Reshaping a nanobody against a Flavobacterium plasmid stabilization protein

The target is a plasmid stabilization system protein from Flavobacterium. Its binding site is mainly helical, with an adjoining strand, and mixes hydrophobic side chains with acidic ones.

Target sequence: MKKKHRLIITAQAEINISDAFEYYEYNQPHVGEYFLSVLEKCFLSIETNPEIYKIAFSNFRQAKVPKFPFVVIYKVELNEIIVAKVFHTYRNPIKKIK

Starting nanobody: QVQLVESGGGLVQAGGSLRLSCAASGFDFSRANMHWYRQAPGKEREWVAAIRASGGSTHYADSVKGRFTISRDNAKNTVYLQMNSLKPEDTAVYYCNVILFSPRRYIKAYWGQGTQVTVSA

In silico complex, binder last:
């Protein structure tokens, strides 16, 4: 009998989201706001069914952000969903996971 | 209601200094990462600096690193941008920004109306 998990966005993930927002807003006004709205729906999807997305490595799962080249890296703990990173699927930014 | 109000802009000669302020209200300032952006005429808006809520760590765009300093005063709900060694290419409208994360997964960006900085040669 699984209870609803509380979704927690880590400080690292908040920074990732802020960086992505800056990138899109720099290129065109309102695109960053659109990214945030799509990402919020992605978080809702994860919260609704935390284990539908496959494990990418270790205990971390990976959910693709629709329409954007980003993934949400998260793990499911006892009563929590921990969003560890929001990460560009290719390059630059950053090491994906290591 | 979330409100961000920038001030401290003005006209200054190259090599001079200015200190911008952004007064924040309507959210828990002590838990928010704060950002400065700028937009020059005819150019796209660019990120300038960020300061984290936790630990107060700071980050800067390469173009301003070493010249600009972001800081915050949580008792006054205010973020600052100290701008030294100003150059004509620093001429822009400077915006304060916050992205808020709520217990219900709301992710929303808020912007101030901006303050004009003009650096004359």
């Amino acid at each position: 009998m699984k209870k609803k998990h509380r979704l927690i966005i880590t400080a690292q993930a908040e920074i990732n989201i802020s960086d992505a927002f800056e990138y899109y807003e720099y290129n065109q006004p309102h695109v960053g706001e659109y990214f945030l709205s799509v990402l919020e729906k992605c978080f809702l999807s994860i919260e609704t069914n935390p284990e539908i997305y496959k494990i990418a490595f270790s205990n971390f799962r990976q959910a693709k952000v629709p329409k954007f080249p980003f993934v949400v890296i998260y793990k499911v703990e006892l009563n929590e969903i921990i969003v560890a990173k929001v990460f560009h699927t290719y390059r630059n930014p950053i090491k994906k996971i290591k | 209601q979330v409100q961000l109000v920038e001030s401290g802009g003005g006209l200054v000669q190259a090599g001079g200094s200015l200190r911008l302020s952004c007064a924040a209200s309507g959210f828990d300032f002590s838990r928010a990462n704060m950002h400065w952006y700028r937009q020059a005429p005819g150019k796209e808006r660019e990120w300038v600096a960020a300061i984290r809520a936790s630990g107060g760590s700071t980050h800067y765009a390469d173009s301003v690193k070493g010249r600009f300093t972001i800081s915050r005063d949580n008792a006054k709900n205010t973020v600052y941008l100290q701008m030294n060694s100003l150059k004509p290419e620093d001429t822009a409208v400077y915006y304060c920004n916050v992205i808020l994360f709520s217990p219900r997964r709301y992710i929303k960006a808020y912007w101030g109306q901006g303050t004009q900085v003009t650096v004359s040669a």

All structures and binding outcomes here are computed; none comes from a measurement. Numbering is sequential along each chain rather than following an antibody scheme. Each trial makes swaps in the parent sequence, meaning the best nanobody so far.

Initially, CDR3 supplies most of the contacts. Its Ile99, Ala109 and the nearby framework Trp111 rest on target Phe21, while its Phe101, Arg105 and Ile107 reach across the neighboring surface. Framework Arg45 forms a salt bridge with target Glu25.

1. His35→Arg/Arg104→Gly/Ala109→Thr is predicted to improve binding and becomes the parent sequence. In CDR1, His35 only grazes target Ser18, whereas the longer, positive arginine forms a salt bridge with target Glu22. In CDR3, Gly104 replaces an arginine that had no steady partner, and Thr109 keeps the contact with target Phe21. The new charge pair is a plausible contributor, though no swap is tested alone.

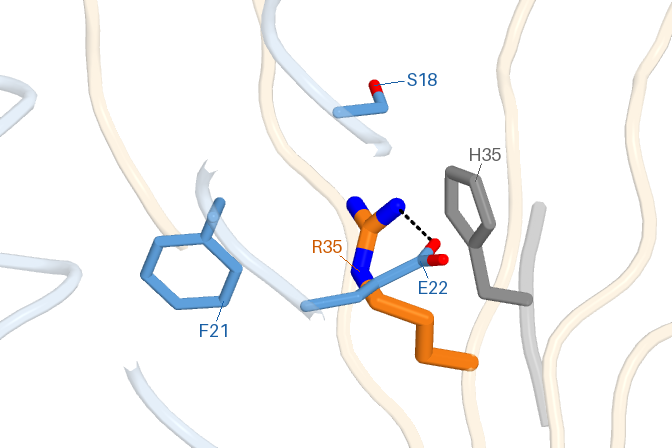
His35→Arg near target Ser18, Phe21 and Glu22, with the old side chain gray, the new one orange and target residues blue. Here and below, any dashes link polar atoms that lie close in one sampled model; the text goes by what most predictions agree on, which may be fewer bonds.

2. With Ile99→Ser/Tyr106→Asn, predicted affinity is far lower, and no reliable binding pose emerges. Ile99 lies against target Phe21 in the parent sequence, while Tyr106 only brushes target Glu40. A small, polar serine probably covers the aromatic ring poorly, although the tyrosine's loss may also matter.

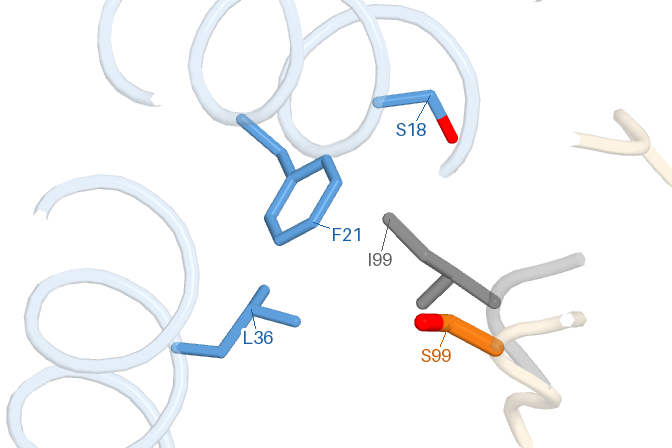
Ile99→Ser beside target Ser18, Phe21 and Leu36.

3. Ile99→Tyr/Phe101→Tyr/Arg105→Lys/Thr109→Phe is expected to reduce affinity sharply. The complex is too uncertain to assign new contacts. Two swaps put large rings where the binder meets target Phe21, and another adds a hydroxyl to the ring lying on target Ile9, Glu14 and Ile17. Crowding is a possible explanation.

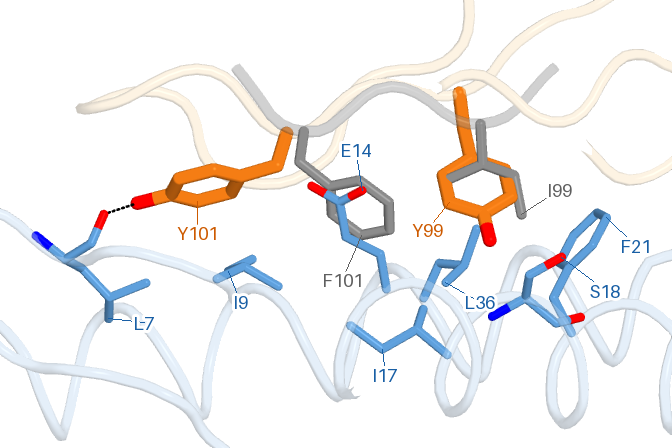
Ile99→Tyr/Phe101→Tyr among target Ile9, Glu14, Ile17 and Phe21.

4. Predicted binding is much weaker for Arg105→Glu/Ile107→Lys, which has no dependable pose. Arg105 pairs with target Glu47, so glutamate could turn attraction into repulsion. Ile107 sits among target Leu36, Leu39, Glu40 and Phe43, a mostly hydrophobic patch where burying a lysine is likely to be costly.

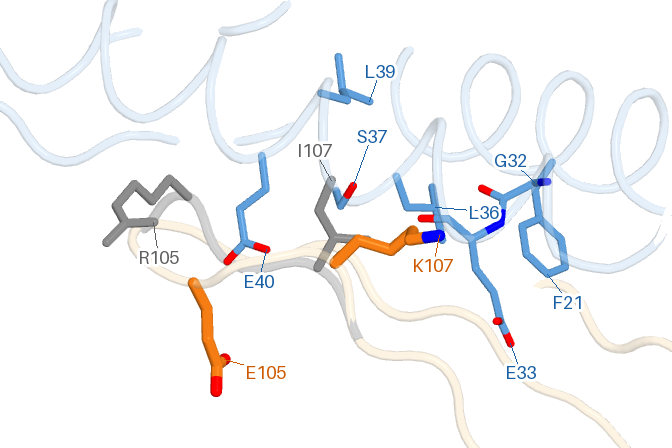
Arg105→Glu/Ile107→Lys laid onto the parent sequence's pose, with target Leu36, Leu39 and Glu40 among the residues drawn.

5. Ala50→Asn/Arg52→Lys/Phe101→Arg/Ile107→Phe is predicted to impair binding. In CDR2, Asn50 gains a hydrogen bond to target Glu22, and Lys52 preserves the salt bridge to target Asp19. However, Arg101 retains only Ile9 of the phenylalanine's target partners. Phe107 shifts toward target Ile9 and Ile17, leaving Leu39 and Glu40, while binder Arg105 loses its hydrophobic contacts. The disturbed CDR3 packing seems to outweigh the added hydrogen bond.

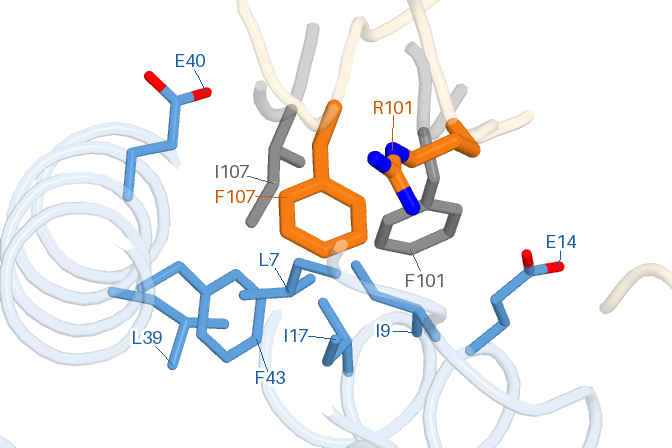
Phe101→Arg/Ile107→Phe near target Ile9, Ile17, Leu39 and Phe43.

6. Arg105→Lys/Ile107→His/Thr109→Glu lowers predicted affinity and leaves the pose uncertain. Lysine conserves the charge facing target Glu47, but histidine brings a polar ring to the patch around target Leu36 and Phe43, and glutamate puts a charge beside target Phe21. Both may be poor matches for those nonpolar surfaces.

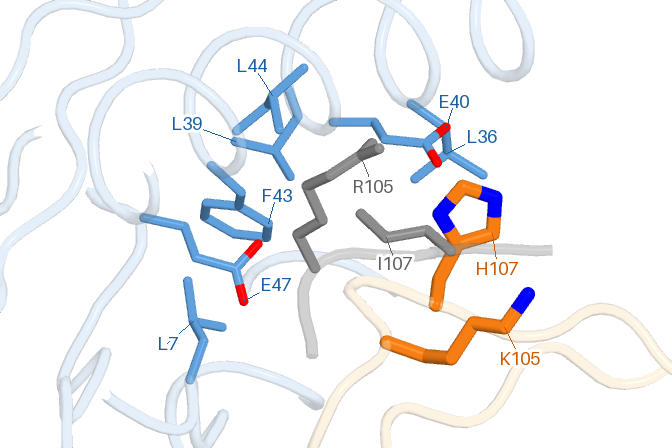
Arg105→Lys/Ile107→His near target Leu36, Phe43, Leu44 and Glu47.

7. For Arg52→Asp/Tyr106→Arg, predicted binding is weaker. Arg52 lies along target Ile15 and pairs with target Asp19; the short, negative aspartate makes neither contact. Arg106 skims target Glu40 much as the tyrosine does. The broken charge pair is the likelier cause, though binder Arg35 and Glu44 also lose some packing.

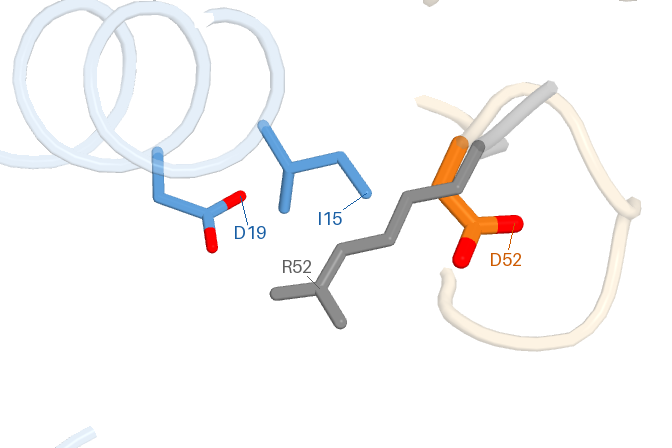
Arg52→Asp beside target Ile15 and Asp19.

8. Arg31→Tyr/Gly104→Asn/Tyr106→His/Ile107→Tyr is predicted to impair binding severely, and the nanobody cannot be placed with confidence. Of the replaced residues, only Ile107 makes substantial contact, so a bulky tyrosine may fit badly between target Leu36 and Phe43. Losing Gly104 could also restrict the loop's shape.

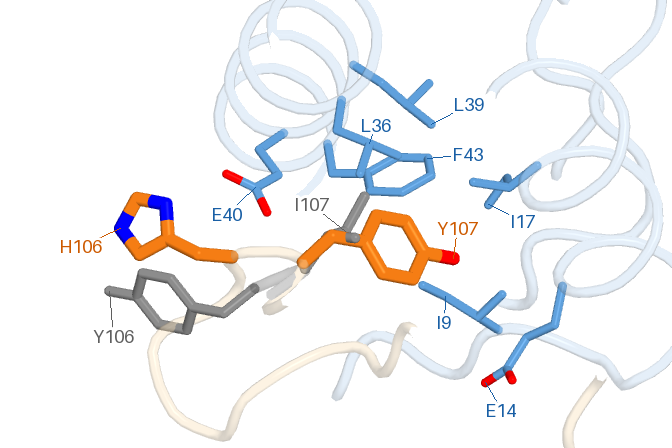
Tyr106→His/Ile107→Tyr near target Leu36, Leu39, Glu40 and Phe43.

9. Asn33→Ala/Arg105→Gln is expected to enhance affinity, and both swaps are carried forward. Neither new side chain does much directly, and Gln105 actually gives up the salt bridge to target Glu47. The interface rearranges instead. Binder Tyr106 now lies against target Leu7, Phe43 and Leu44 and hydrogen-bonds to target Glu47. Binder Arg35 reaches target Phe21, and framework Glu44 hydrogen-bonds to target His30. These gains may more than repay the lost charge pair.

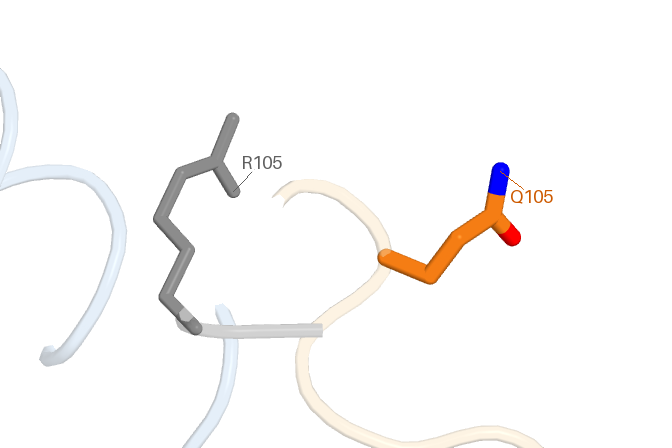
Arg105→Gln, with the old binder laid onto the new pose and no target residue close enough to draw.

10. Predicted affinity falls steeply with Tyr106→Asp/Ile107→Met, and no trustworthy pose remains. Aspartate removes the ring that now covers target Phe43 and Leu44, and brings negative charge near target Glu40 and Glu47. Methionine stays hydrophobic but is more flexible than isoleucine, so either swap could contribute.

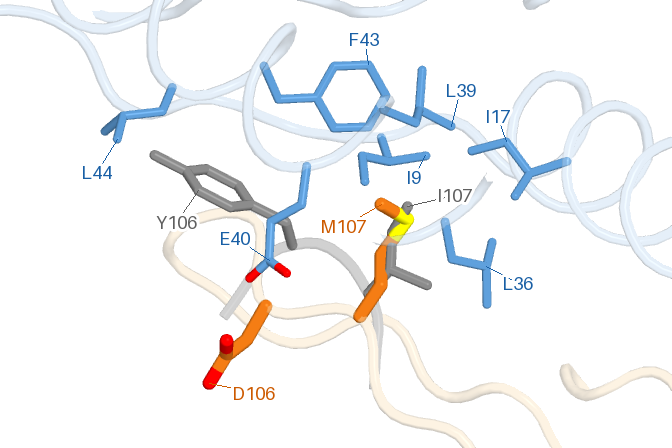
Tyr106→Asp/Ile107→Met near target Leu39, Glu40, Phe43 and Leu44.

11. Ala33→Leu/Arg35→Tyr/His59→Ser/Phe101→Leu is expected to reduce affinity greatly. Tyr35 still touches target Phe21 and Glu22 but loses the salt bridge and a hydrogen bond to target Ser18. Leu101 keeps target Ile9 while letting go of Glu14 and Ile17. New contacts, from Leu33 to target Glu14 and from Ser59 and Arg52 to target Glu22, apparently cannot compensate.

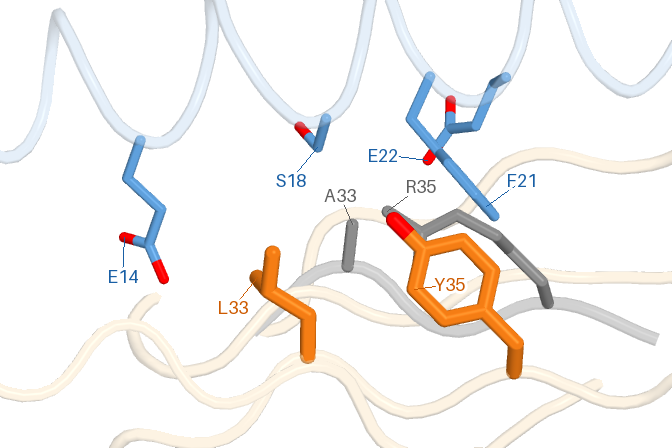
Ala33→Leu/Arg35→Tyr beside target Glu14, Ser18, Phe21 and Glu22.

12. With Ala33→Gly/Arg52→Ser/Asn97→Glu, predicted binding is far weaker and the pose is unresolved. Serine cannot replace the salt bridge from Arg52 to target Asp19, which echoes trial 7. Ala33 and Asn97 have little or no target contact, so any effect of replacing them may come through the nanobody's own structure or charge.

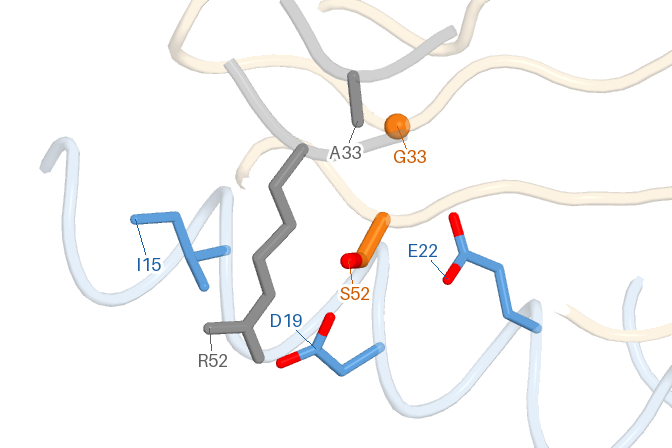
Ala33→Gly/Arg52→Ser near target Ile15, Asp19 and Glu22.

13. Arg35→Gly/Arg52→Lys/Ile99→Ala brings a large drop in predicted affinity, again without a credible pose. Glycine removes the side chain paired with target Glu22, and alanine is probably too short to span target Phe21 and Leu36 as Ile99 does. Together they would strip much of the cover from that phenylalanine. Lys52, which conserves charge, is a less likely culprit.

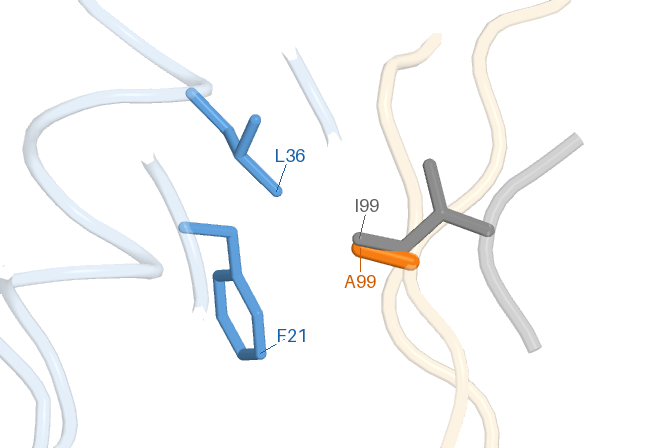
Ile99→Ala beside target Phe21 and Leu36.

14. Arg35→Val/Tyr106→Val is predicted to impair binding. Val35 touches target Glu22 but offers it no polar partner. Val106 only grazes target Glu40, abandoning the tyrosine's broad packing and its hydrogen bond to target Glu47. Both valines seem too short and nonpolar for these roles, despite a new backbone hydrogen bond from binder Ile107 to target Glu40.

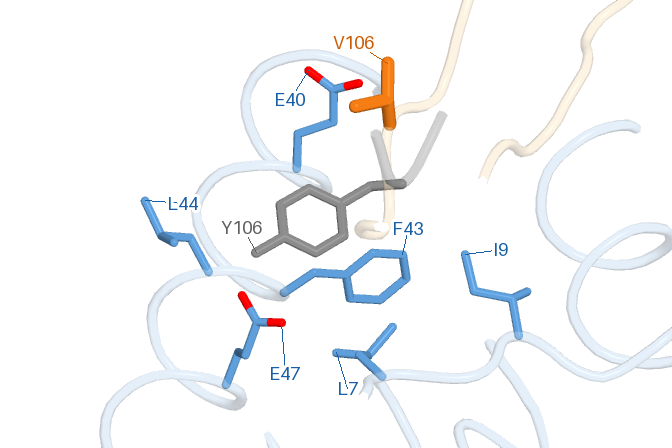
Tyr106→Val near target Leu7, Phe43, Leu44 and Glu47.

15. Predicted affinity is higher with Arg52→Lys/Pro103→Asp/Gln105→Gly/Thr109→Leu, which becomes the parent sequence. Asp103 adds a salt bridge to target Arg6, which proline merely touches. Leu109 reaches target Phe21 and Glu33, and Lys52 maintains the pairing with target Asp19. Gly105 makes only light contact but may let the loop settle: binder Gly104 gains a backbone-to-backbone hydrogen bond with target Leu7, and the Ile107 backbone bonds to target Glu40. Binder Tyr106 loses most of its contacts. The gain belongs to the swaps as a group.

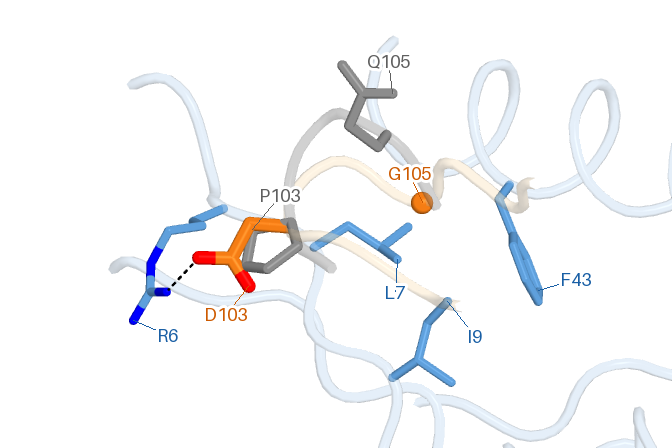
Pro103→Asp/Gln105→Gly near target Arg6, Leu7, Ile9 and Phe43.

16. Asp103→Gln/Gly105→Ser/Ile107→Lys makes predicted binding much weaker. None of the new residues holds a steady contact. The salt bridge to target Arg6, the packing around target Leu36 and Phe43, and both recently gained backbone hydrogen bonds disappear. Binder Lys108 finds target Glu40, but this seems a poor substitute for a well-seated loop.

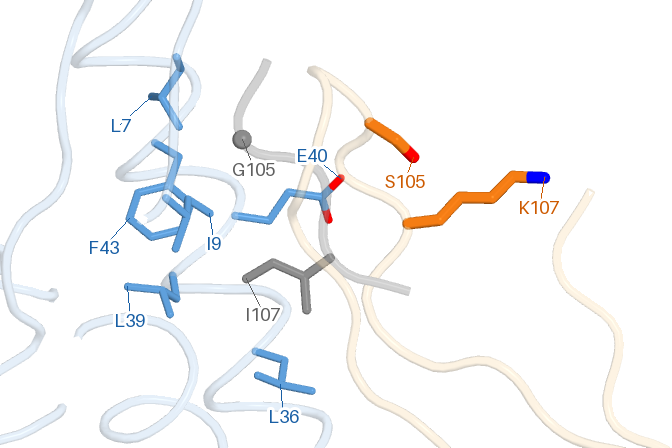
Gly105→Ser/Ile107→Lys near target Leu7, Leu36, Leu39 and Phe43.

17. Arg31→Phe/Phe101→Trp/Leu109→Tyr is expected to reduce affinity substantially. Phe31 forfeits a salt bridge to target Glu14, and Tyr109 loses the leucine's contact with target Phe21. Trp101 spreads onto target Leu39 and Phe43 just as binder Ile107 loses those same residues, suggesting that the larger ring displaces its neighbor.

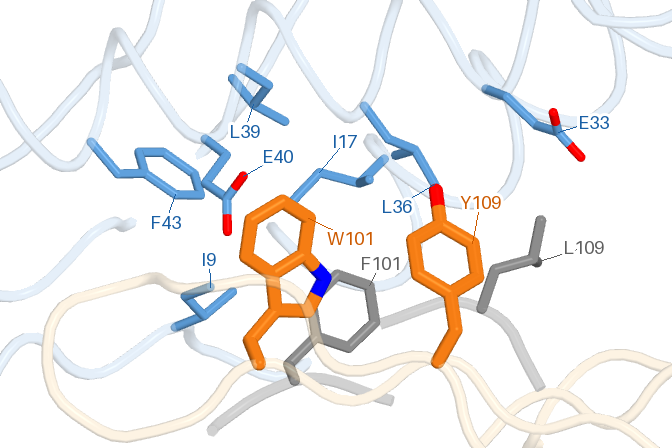
Phe101→Trp/Leu109→Tyr among target Ile9, Ile17, Glu33, Leu39 and Phe43.

18. Ala32→Arg/Arg35→His/Ser57→Thr/Tyr106→Arg leaves predicted affinity about the same, so the parent sequence stays. His35 trades the salt bridge to target Glu22 for a hydrogen bond and still touches target Phe21. Arg32 pairs with target Glu14, Arg106 exchanges packing on target Leu44 for a salt bridge to target Glu47, and Thr57 makes no steady contact. Gains and losses may simply cancel.

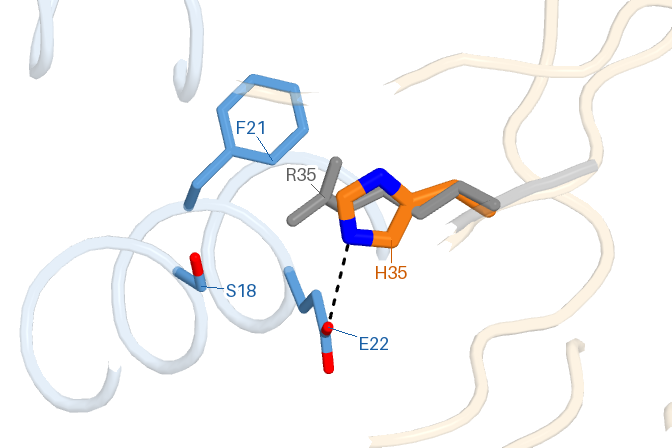
Arg35→His beside target Ser18, Phe21 and Glu22.

The best design is the one from trial 15, with a confidently modelled interface and predicted binding far stronger than the starting nanobody's. It carries Asn33→Ala/His35→Arg/Arg52→Lys/Pro103→Asp/Arg104→Gly/Arg105→Gly/Ala109→Leu.

Final sequence: QVQLVESGGGLVQAGGSLRLSCAASGFDFSRAAMRWYRQAPGKEREWVAAIKASGGSTHYADSVKGRFTISRDNAKNTVYLQMNSLKPEDTAVYYCNVILFSDGGYIKLYWGQGTQVTVSA

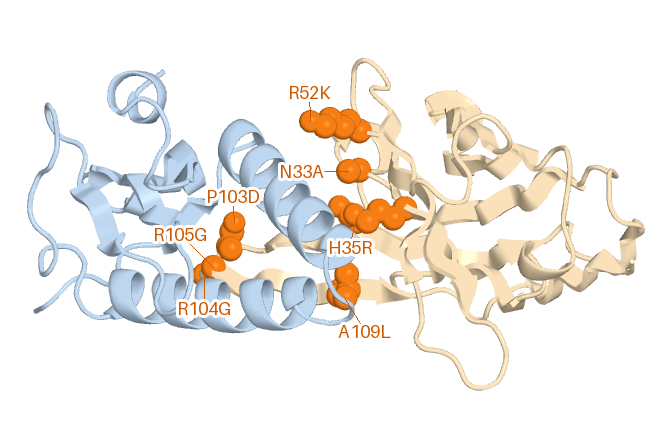
The whole final complex, with the target pale blue, the binder pale orange and side chains that differ from the start as orange spheres.

For this target, the predictions favor a closely fitted hydrophobic CDR3. Binder Ile99 and Leu109 cover target Phe21, Phe101 lies over target Ile9 and Ile17, and Ile107 fills the patch formed by target Leu36, Leu39 and Phe43. Every variant replacing Ile99, Phe101 or Ile107 has weaker predicted binding, even with another hydrophobic residue, although each also carries other swaps.

Around that core, the predictions favor complementary charges: binder Arg31 facing target Glu14, arginine or lysine at binder position 52 facing target Asp19, and binder Asp103 facing target Arg6. Binder position 35 suits a side chain that can both touch target Phe21 and bond to Glu22, either arginine or, alongside other swaps, histidine. Glycines at binder positions 104 and 105 accompany a close backbone approach to the target strand, while framework Tyr37, Glu44 and Asp62 add hydrogen bonds to target Glu25, His30 and Tyr26, respectively. A salt bridge to target Glu47 appears optional.

The predictions argue against shrinking, enlarging or charging the core side chains, against aromatic rings at binder position 109, and against placing acidic residues opposite the target's own acids.